User: The target is an HTH arsR-type domain-containing protein from Deinococcus.

Target sequence: MELQRVLSTPEELKKFADPTRMLLFRLLVGREGTLTQLGRALGLKPNLTLYHLRQLLELGLIEVVRHDDTGKHYRATALNVGISPTLRLRPEADPDSLTPPPSPAPPGGLPPLQERLHLADADRLALHAELAAVVARYAARQTPRADPCFVGVAVLSPLDGERGDP

Starting minibinder: MSERLDFLKELEENAEDASPSELSKKLAEGFKRMIERIDFLSEEEKRFMKWEAEVKSPNYEEIFEFFRKR

Predicted structure:
Amino acid sequence: MELQRVLSTPEELKKFADPTRMLLFRLLVGREGTLTQLGRALGLKPNLTLYHLRQLLELGLIEVVRHDDTGKHYRATALNVGISPTLRLRPEADPDSLTPPPSPAPPGGLPPLQERLHLADADRLALHAELAAVVARYAARQTPRADPCFVGVAVLSPLDGERGDP
Amino acid sequence: MSERLDFLKELEENAEDASPSELSKKLAEGFKRMIERIDFLSEEEKRFMKWEAEVKSPNYEEIFEFFRKR
């Protein structure tokens, strides 16, 4: 599984930029799902669910990881989907146009790690890669007998209004 | 029967009348509502995914802007 799949053509973006397909992809990050499970979770008829899954398959954003008596099991091939700078409407803002939101802490969990940093692009990318490697190392230690926990990592840019550029 | 996705379909149908910023906010709120109703997600997963939908809202805005232009 790769960290990010970058969409680089208008055709790819049109195939992904559908709220149902975006949610389907997101649900398959870190889990497997069958047509029936995903259709039920999203309240979609089987034909419509299959249509959306086929679009994600054509993009290479999901894959069939096994096929058994319950049917095909799908999984995401990447943790995230990005948009190529050549497709973005604000190309000069892309490298630094990120937003660290004021996040409420998840109740009952470990303290969230939140920090505002001033990193060069190379260091920001290295930080993200190191965090992904840590997550992957612990993912290899999974056991089917443990309750699941969900780990999300985001390295965000500030909102436009939070940039100090007059 | 399945009201979870009627909201998302309605959002797509209104895309021409709303600004990209309005659409991205509605999409994020729609994701939060759908996430809350998905039974196989733990409460911790629901909280994280709702937070994630909020922080990705500017990325949704850019997508809607792309489709408003030809």

Expert: All structures here are computed, and each swap's effect is judged from predictions, not measurements.

User: What does p.Leu8Lys + p.Pro58Ser do to the binder? Leu8 rests on target Pro19, while Pro58 has no stable contact.

Expert: It gives a better predicted binder, now the best design so far. Lys8 forms a salt bridge with target Asp18, Ser58 stays free, and the binder resettles with its Phe7 on target Pro19. The charge pairing may help, but neither swap is tested alone.

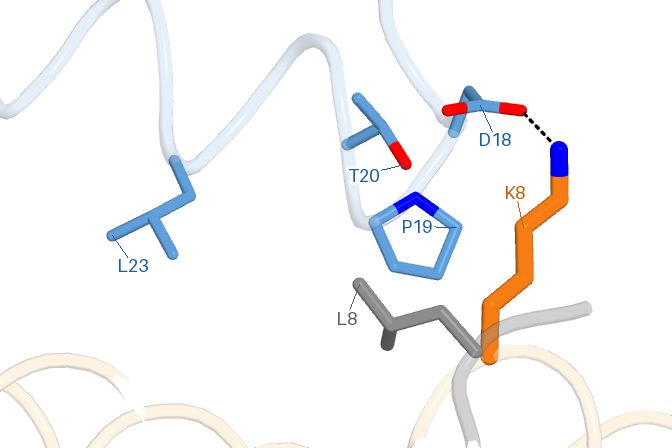
Close-up of p.Leu8Lys near target Asp18 and Pro19, with the old side chain gray, the new one orange and target residues blue. Throughout, dashed lines are the polar contacts of just the one model drawn; the text follows the consensus of the predictions, so the two can differ.

User: And p.Arg4Ile + p.Asn59Glu on top of that? Arg4 hydrogen-bonds to the backbone of target Gly43, and Asn59 grazes target Ile83.

Expert: Predicted affinity is higher, so both swaps carry forward. The binder repositions, with Ile4 against target Pro19, Thr20 and Leu44, while Glu59 only brushes target Val81. That largely nonpolar patch probably suits a branched hydrocarbon better than a charged side chain.

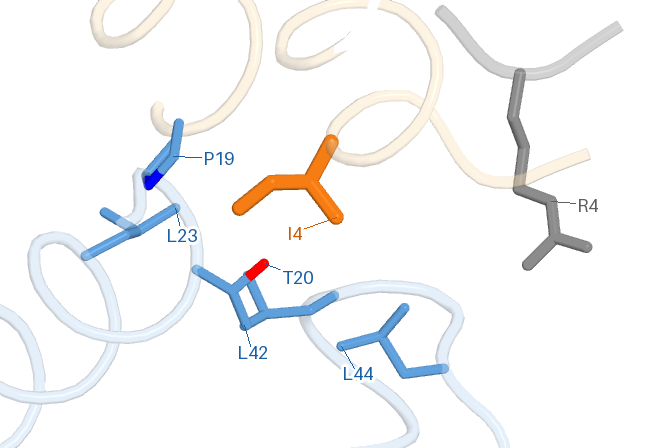
Close-up of p.Arg4Ile with target Pro19, Thr20 and Leu44.

User: What about p.Glu44Lys + p.Arg47Ile? Neither binder residue has a lasting contact.

Expert: The pair is predicted to be neutral and is not kept. Neither replacement engages the target, which may explain the tolerance, although binder Phe31 and Ile38 lose some packing.

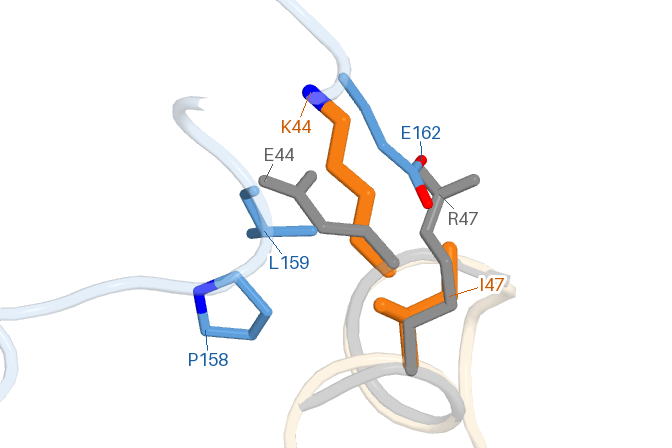
Close-up of p.Glu44Lys + p.Arg47Ile with target Pro158, Leu159 and Glu162.

User: How does p.Glu44Asp + p.Glu62Asp fare? Binder Glu44 is free, and Glu62 makes a salt bridge with target Arg88.

Expert: Predicted affinity is about the same, so the best design so far stands. Asp44 meets target Phe150, and Asp62 keeps the bridge, so a shorter acid apparently serves as well.

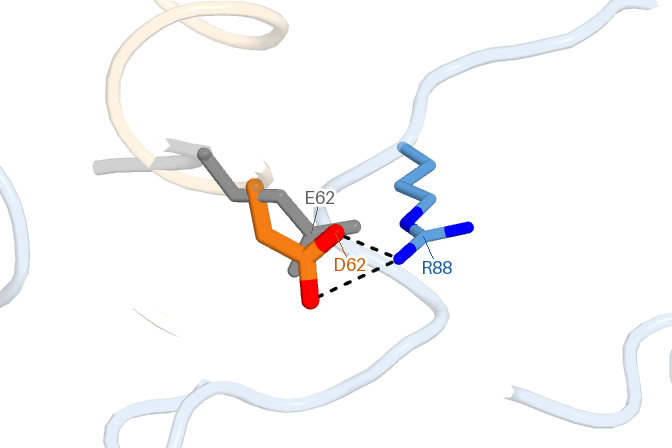
Close-up of p.Glu62Asp with target Arg88.

User: Take p.Glu45Leu + p.Ser58Thr. Glu45 forms a salt bridge with target Arg31, and Ser58 holds nothing.

Expert: This is a far poorer predicted binder and is dropped. The complex is too uncertain to read contacts from. Leucine cannot pair with arginine's charge, making position 45 the likelier cause.

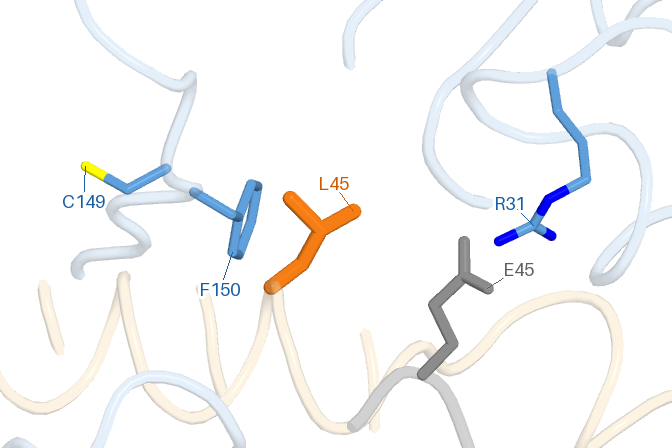
Close-up of p.Glu45Leu, laid onto the earlier pose, with target Arg31.

User: What happens with p.Lys8Leu + p.Glu62Leu? Lys8 contacts target Asp18 and Pro19, and Glu62 pairs with target Arg88.

Expert: The predicted effect is neutral, and neither swap is adopted. Leu8 still touches target Pro19, Leu62 skims target Ile83 and Arg88, and binder Trp51 gains a hydrogen bond to the backbone of target Pro104. Both salt bridges disappear, so neither seems essential, which tempers the charge explanation for round one.

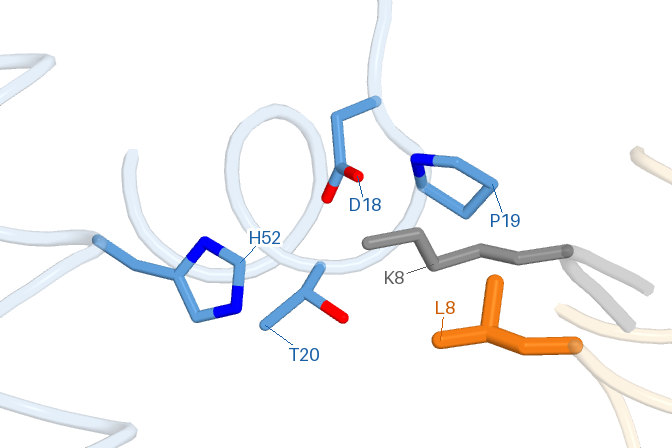
Close-up of p.Lys8Leu with target Asp18 and Pro19.

User: And p.Glu45Arg + p.Phe67Met? Glu45 pairs with target Arg31, while Phe67 lies against target Lys14 and Ala17.

Expert: Predicted affinity is much lower, with no reliable placement of the binder, and the pair is discarded. Arg45 would put a positive charge by target Arg31, though losing the aromatic ring at binder position 67 could also matter.

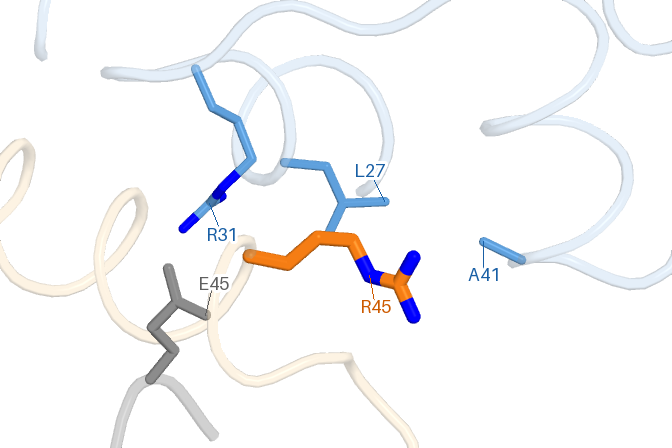
Close-up of p.Glu45Arg, laid onto the earlier pose, with target Leu27, Arg31 and Ala41.

User: What of p.Glu45Lys + p.Ile63Thr? Glu45 has its bridge to target Arg31, and Ile63 sits against target Phe16, Ala17 and Ile83.

Expert: They are predicted to be strongly deleterious and are dropped, again without a trustworthy structure. Thr63 would bring a hydroxyl to a nonpolar patch. Still, losing Glu45 is common to three such collapses, suggesting that its acid matters, although it never changes alone.

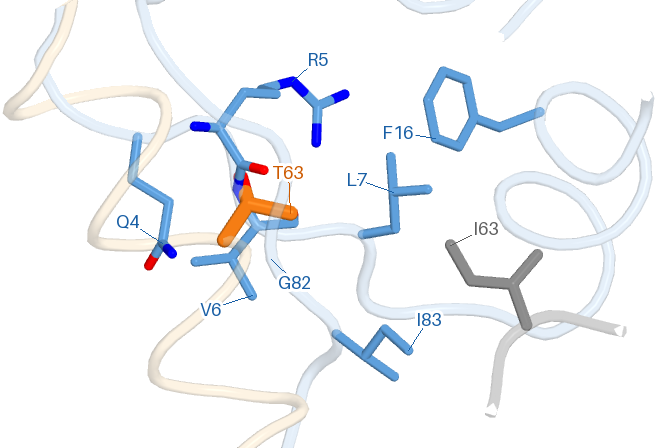
Close-up of p.Ile63Thr, laid onto the earlier pose, with target Phe16 and Ile83.

User: How about p.Ile38Ala + p.Ile63Val? Loop residue Ile38 covers target Leu27 and Ala41, and Ile63 meets target Phe16, Ala17 and Ile83.

Expert: The result is a poorer predicted binder, so both isoleucines stay. In an altered arrangement, Ala38 hardly reaches its partners, and Val63 touches target Ala17 and Met22. The smaller side chains probably fill these nonpolar sites less well.

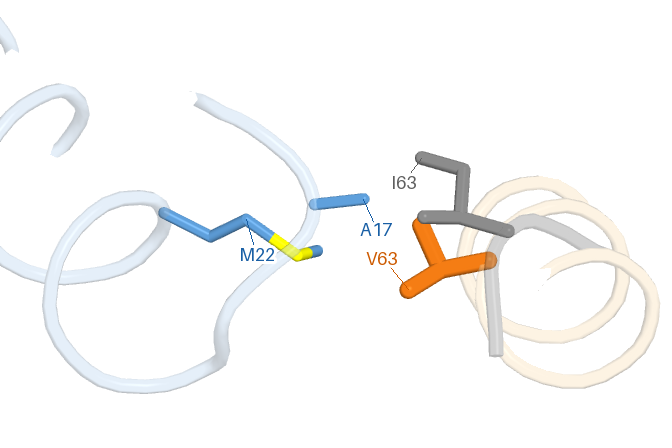
Close-up of p.Ile63Val with target Ala17 and Met22.

User: What follows from p.Ile4Lys + p.Glu10Asp? Ile4 lies on target Pro19, Thr20 and Leu44, and Glu10 has no regular partner.

Expert: Predicted affinity is lower, and the swaps are set aside. Neither new residue holds the target, the binder moves, and its Leu5 leaves target Leu44. As in round two, position 4 appears to favor a nonpolar side chain over a positive one.

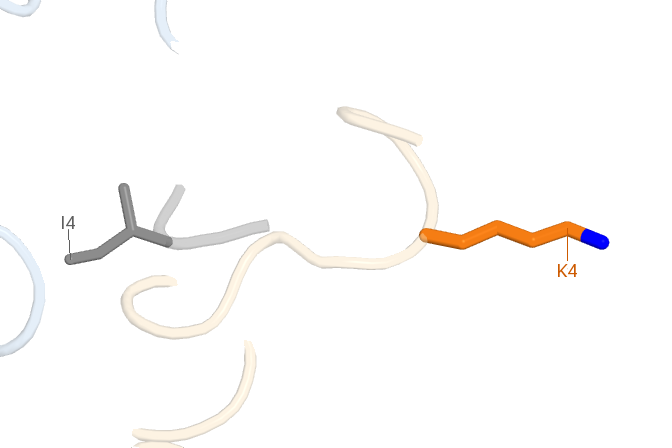
Close-up of p.Ile4Lys, with no target residue near enough to draw.

User: And p.Lys8Leu + p.Met49Gly? Lys8 touches target Asp18 and Pro19, while Met49 leans on target Arg26 and Leu27.

Expert: This is a much poorer predicted binder, with no dependable docking, and is not kept. Leu8 is tolerated in round six, so suspicion falls on Gly49, which removes a packing side chain and may loosen the binder's third helix.

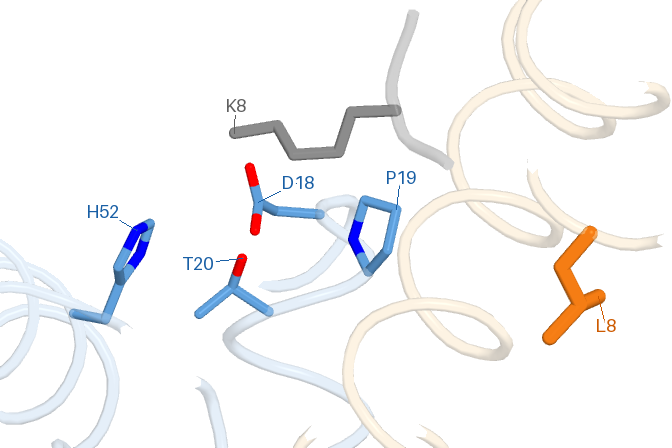
Close-up of p.Lys8Leu, laid onto the earlier pose, with target Asp18 and Pro19.

User: What does p.Leu5Glu + p.Phe64Met do? Leu5 contacts target Leu44, and Phe64 just brushes target Pro19.

Expert: It is predicted to be beneficial and gives the new best design so far. Glu5 lies against target Leu44 and Leu48, while Met64 has no persistent contact. Binder Ile35, Ile63 and Phe66 gain target Leu23, Met22 and Lys14, respectively. An acid beside leucines is no obvious advantage, so the benefit may come from this repacking.

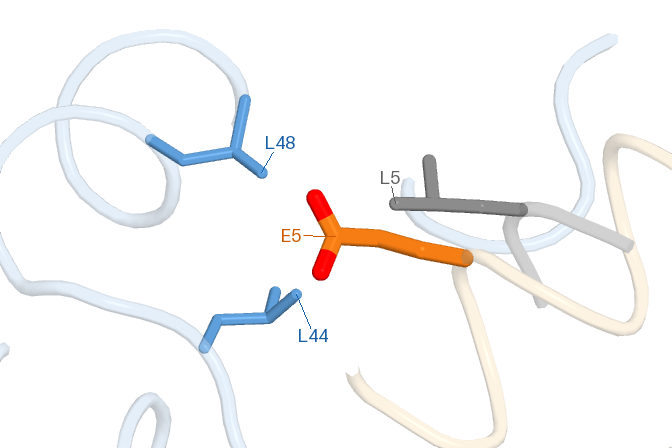
Close-up of p.Leu5Glu with target Leu44 and Leu48.

User: Then p.Met34Ile + p.Ile63Leu? Met34, in the binder's second helix, touches target Leu23, and Ile63 now meets target Phe16, Ala17 and Met22.

Expert: Predicted affinity is essentially unchanged, so nothing carries forward. Both replacements keep those partners, and Leu63 adds target Ile83. Nonpolar side chains of similar size seem interchangeable here.

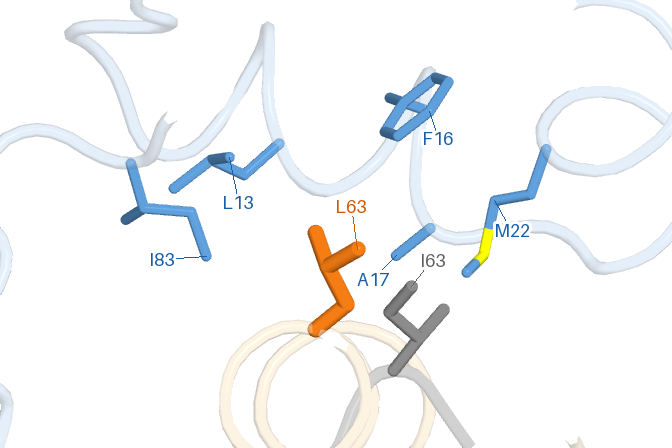
Close-up of p.Ile63Leu with target Phe16, Ala17, Met22 and Ile83.

User: What about p.Ser21Glu + p.Met49Leu? Ser21 makes no stable contact, and Met49 rests on target Arg26 and Leu27.

Expert: The pair is predicted to be deleterious and is dropped. Glu21 stays free, Leu49 only grazes those partners, and the binder slips, taking its Phe40 off target Leu27. Methionine's longer, flexible chain may fit better, consistent with the glycine result.

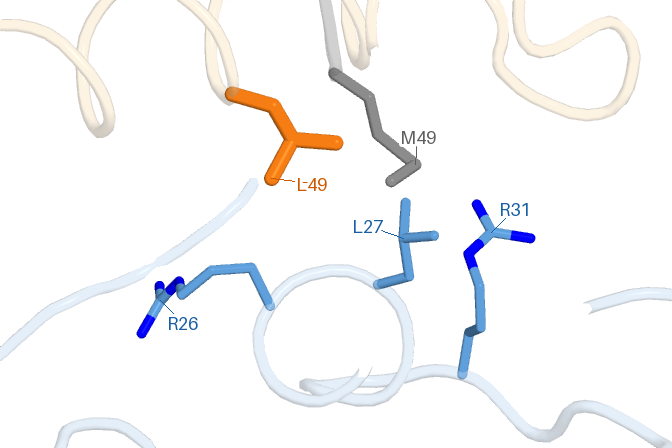
Close-up of p.Met49Leu with target Arg26 and Leu27.

User: And p.Glu5Leu + p.Ile63Phe? Glu5 touches target Leu44 and Leu48, and Ile63 touches target Phe16, Ala17 and Met22.

Expert: They make a poorer predicted binder and are not adopted. Leu5 keeps the same neighbors, and Phe63 additionally reaches target Leu13, Val81 and Ile83, but binder Ile35 loses target Leu23 and binder Met49 loses target Leu27. The bulky ring may disturb packing elsewhere, or undoing Glu5 may be the cost.

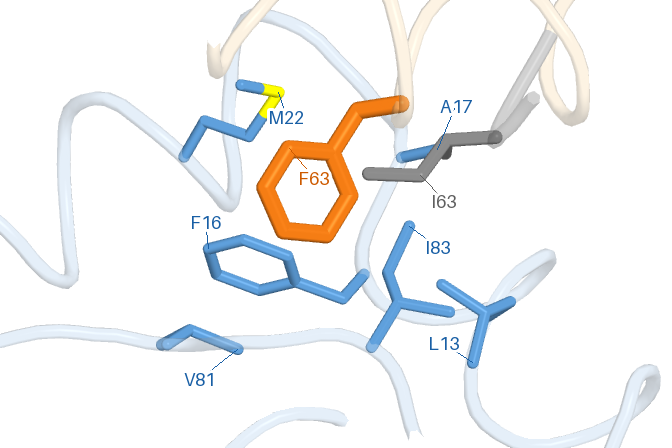
Close-up of p.Ile63Phe with target Leu13, Phe16, Val81 and Ile83.

User: How does p.Tyr60Pro + p.Phe66Trp fare? Tyr60 lies on target Met22, and Phe66 on target Pro10, Leu13 and Lys14.

Expert: Predicted affinity falls sharply, so the best design so far stands. The binder reorients, with Pro60 on target Ile83 and Trp66 on target Lys14 and Ala17, while its Ile4 and Leu11 leave target Pro19. Proline may distort the helix, and tryptophan may be too large for the original site.

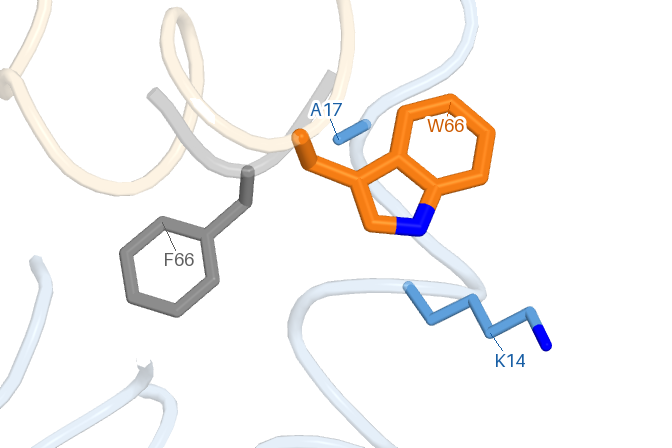
Close-up of p.Phe66Trp with target Lys14 and Ala17.

User: What happens with p.Leu41Glu + p.Glu62Asn? Loop residue Leu41 touches target Leu27, and Glu62 contacts target Ile83 and pairs with target Arg88.

Expert: This is a far poorer predicted binder and is discarded. Glu41 disengages, and Asn62 keeps only glancing contacts. Because position 62 tolerates losing its charge in round six, placing an acid by target Leu27 is the likelier problem.

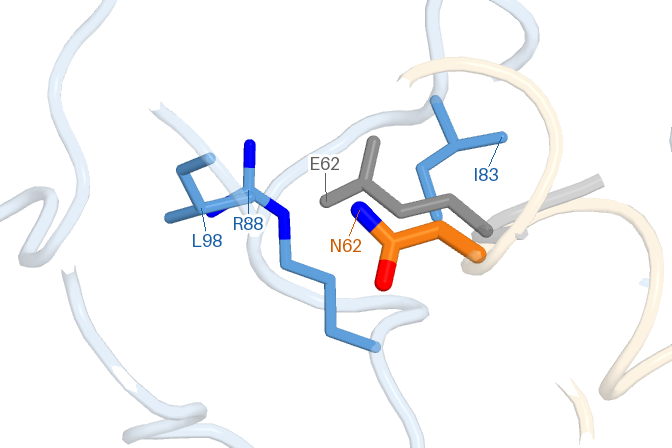
Close-up of p.Glu62Asn with target Ile83 and Arg88.

User: And p.Met34Arg + p.Glu62Leu? Met34 sits on target Leu23, and Glu62 engages target Ile83 and Arg88.

Expert: The swaps are predicted to be strongly deleterious and are not kept. Arg34 touches target Leu23 and Leu42 and hydrogen-bonds to the backbone of target Ala41, while Leu62 retains only target Ile83. Binder Ile4, Leu11 and Ile35 lose packing. Given the earlier tolerance of Leu62, a charge among the target's leucines is probably responsible.

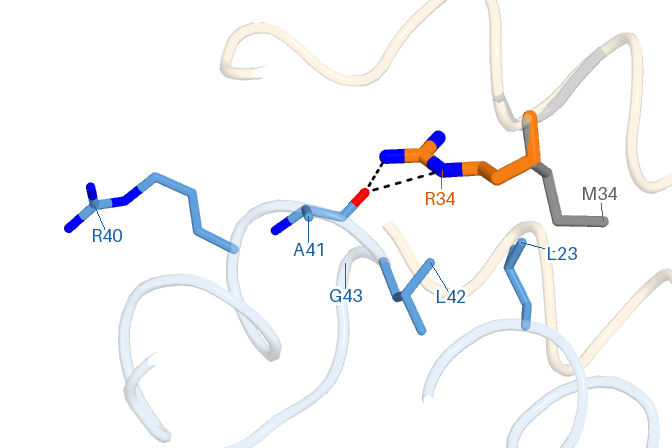
Close-up of p.Met34Arg with target Leu23, Ala41 and Leu42.

User: What of p.Leu11Glu + p.Arg47Met? Leu11 rests on target Pro19, and Arg47 has no lasting partner.

Expert: Predicted affinity is much lower, and the pair is dropped. Neither new residue holds the target, and the binder shifts, its Ile4 and Glu5 losing packing. Position 47 accepts isoleucine in round three, so Glu11 is the likelier cause, removing nonpolar cover from target Pro19 beside the acidic Asp18.

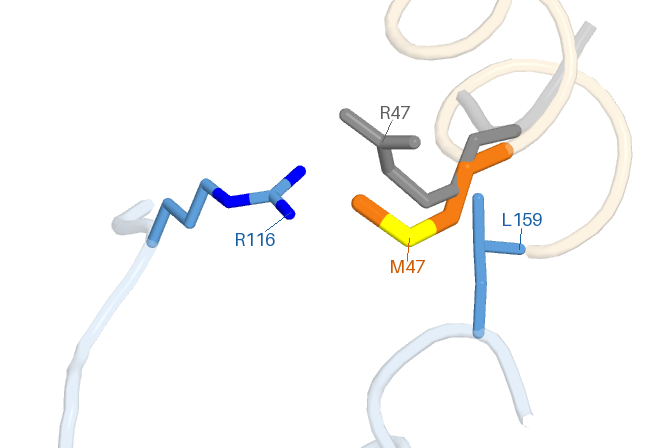
Close-up of p.Arg47Met with target Arg116 and Leu159.

User: Which design comes out best overall?

Expert: The one from round twelve, carrying p.Arg4Ile + p.Leu5Glu + p.Leu8Lys + p.Pro58Ser + p.Asn59Glu + p.Phe64Met. It is a far better predicted binder than the start, with a confidently modelled interface.

Its sequence: MSEIEDFKKELEENAEDASPSELSKKLAEGFKRMIERIDFLSEEEKRFMKWEAEVKSSEYEEIMEFFRKR

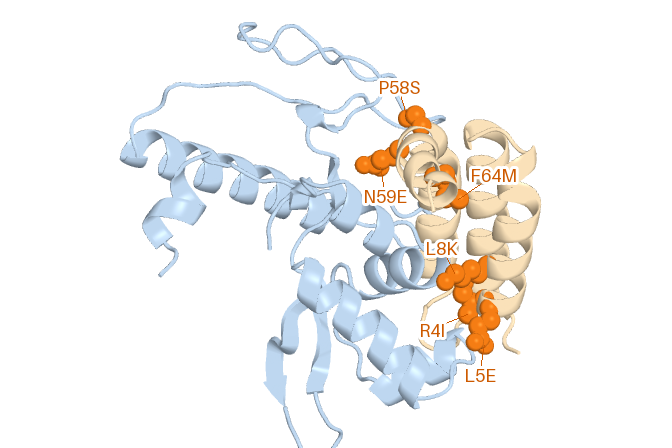
The whole final complex, with the target pale blue, the binder pale orange and side chains that differ from the start as orange spheres.

User: So what does this target want from a binder?

Expert: The predictions favor broad nonpolar packing, though paired swaps leave individual roles inferred. Binder Ile4 and Leu11 cover target Pro19, Met34 meets target Leu23, and Ile38, Leu41 and the long Met49 gather around target Leu27. Binder position 63 suits isoleucine or leucine against target Phe16, Ala17 and Met22, and the aromatic Tyr60, Phe66 and Phe67 are best retained.

Among charges, an acid at binder position 45, facing target Arg31, looks most important. The salt bridges from binder Lys8 and Glu62 seem dispensable, and binder positions 44 and 47 appear permissive.

The predictions argue against charges at binder positions 4, 11, 34 and 41, smaller side chains at 38, 49 and 63, larger rings at 63 and 66, and proline at 60 within the third helix.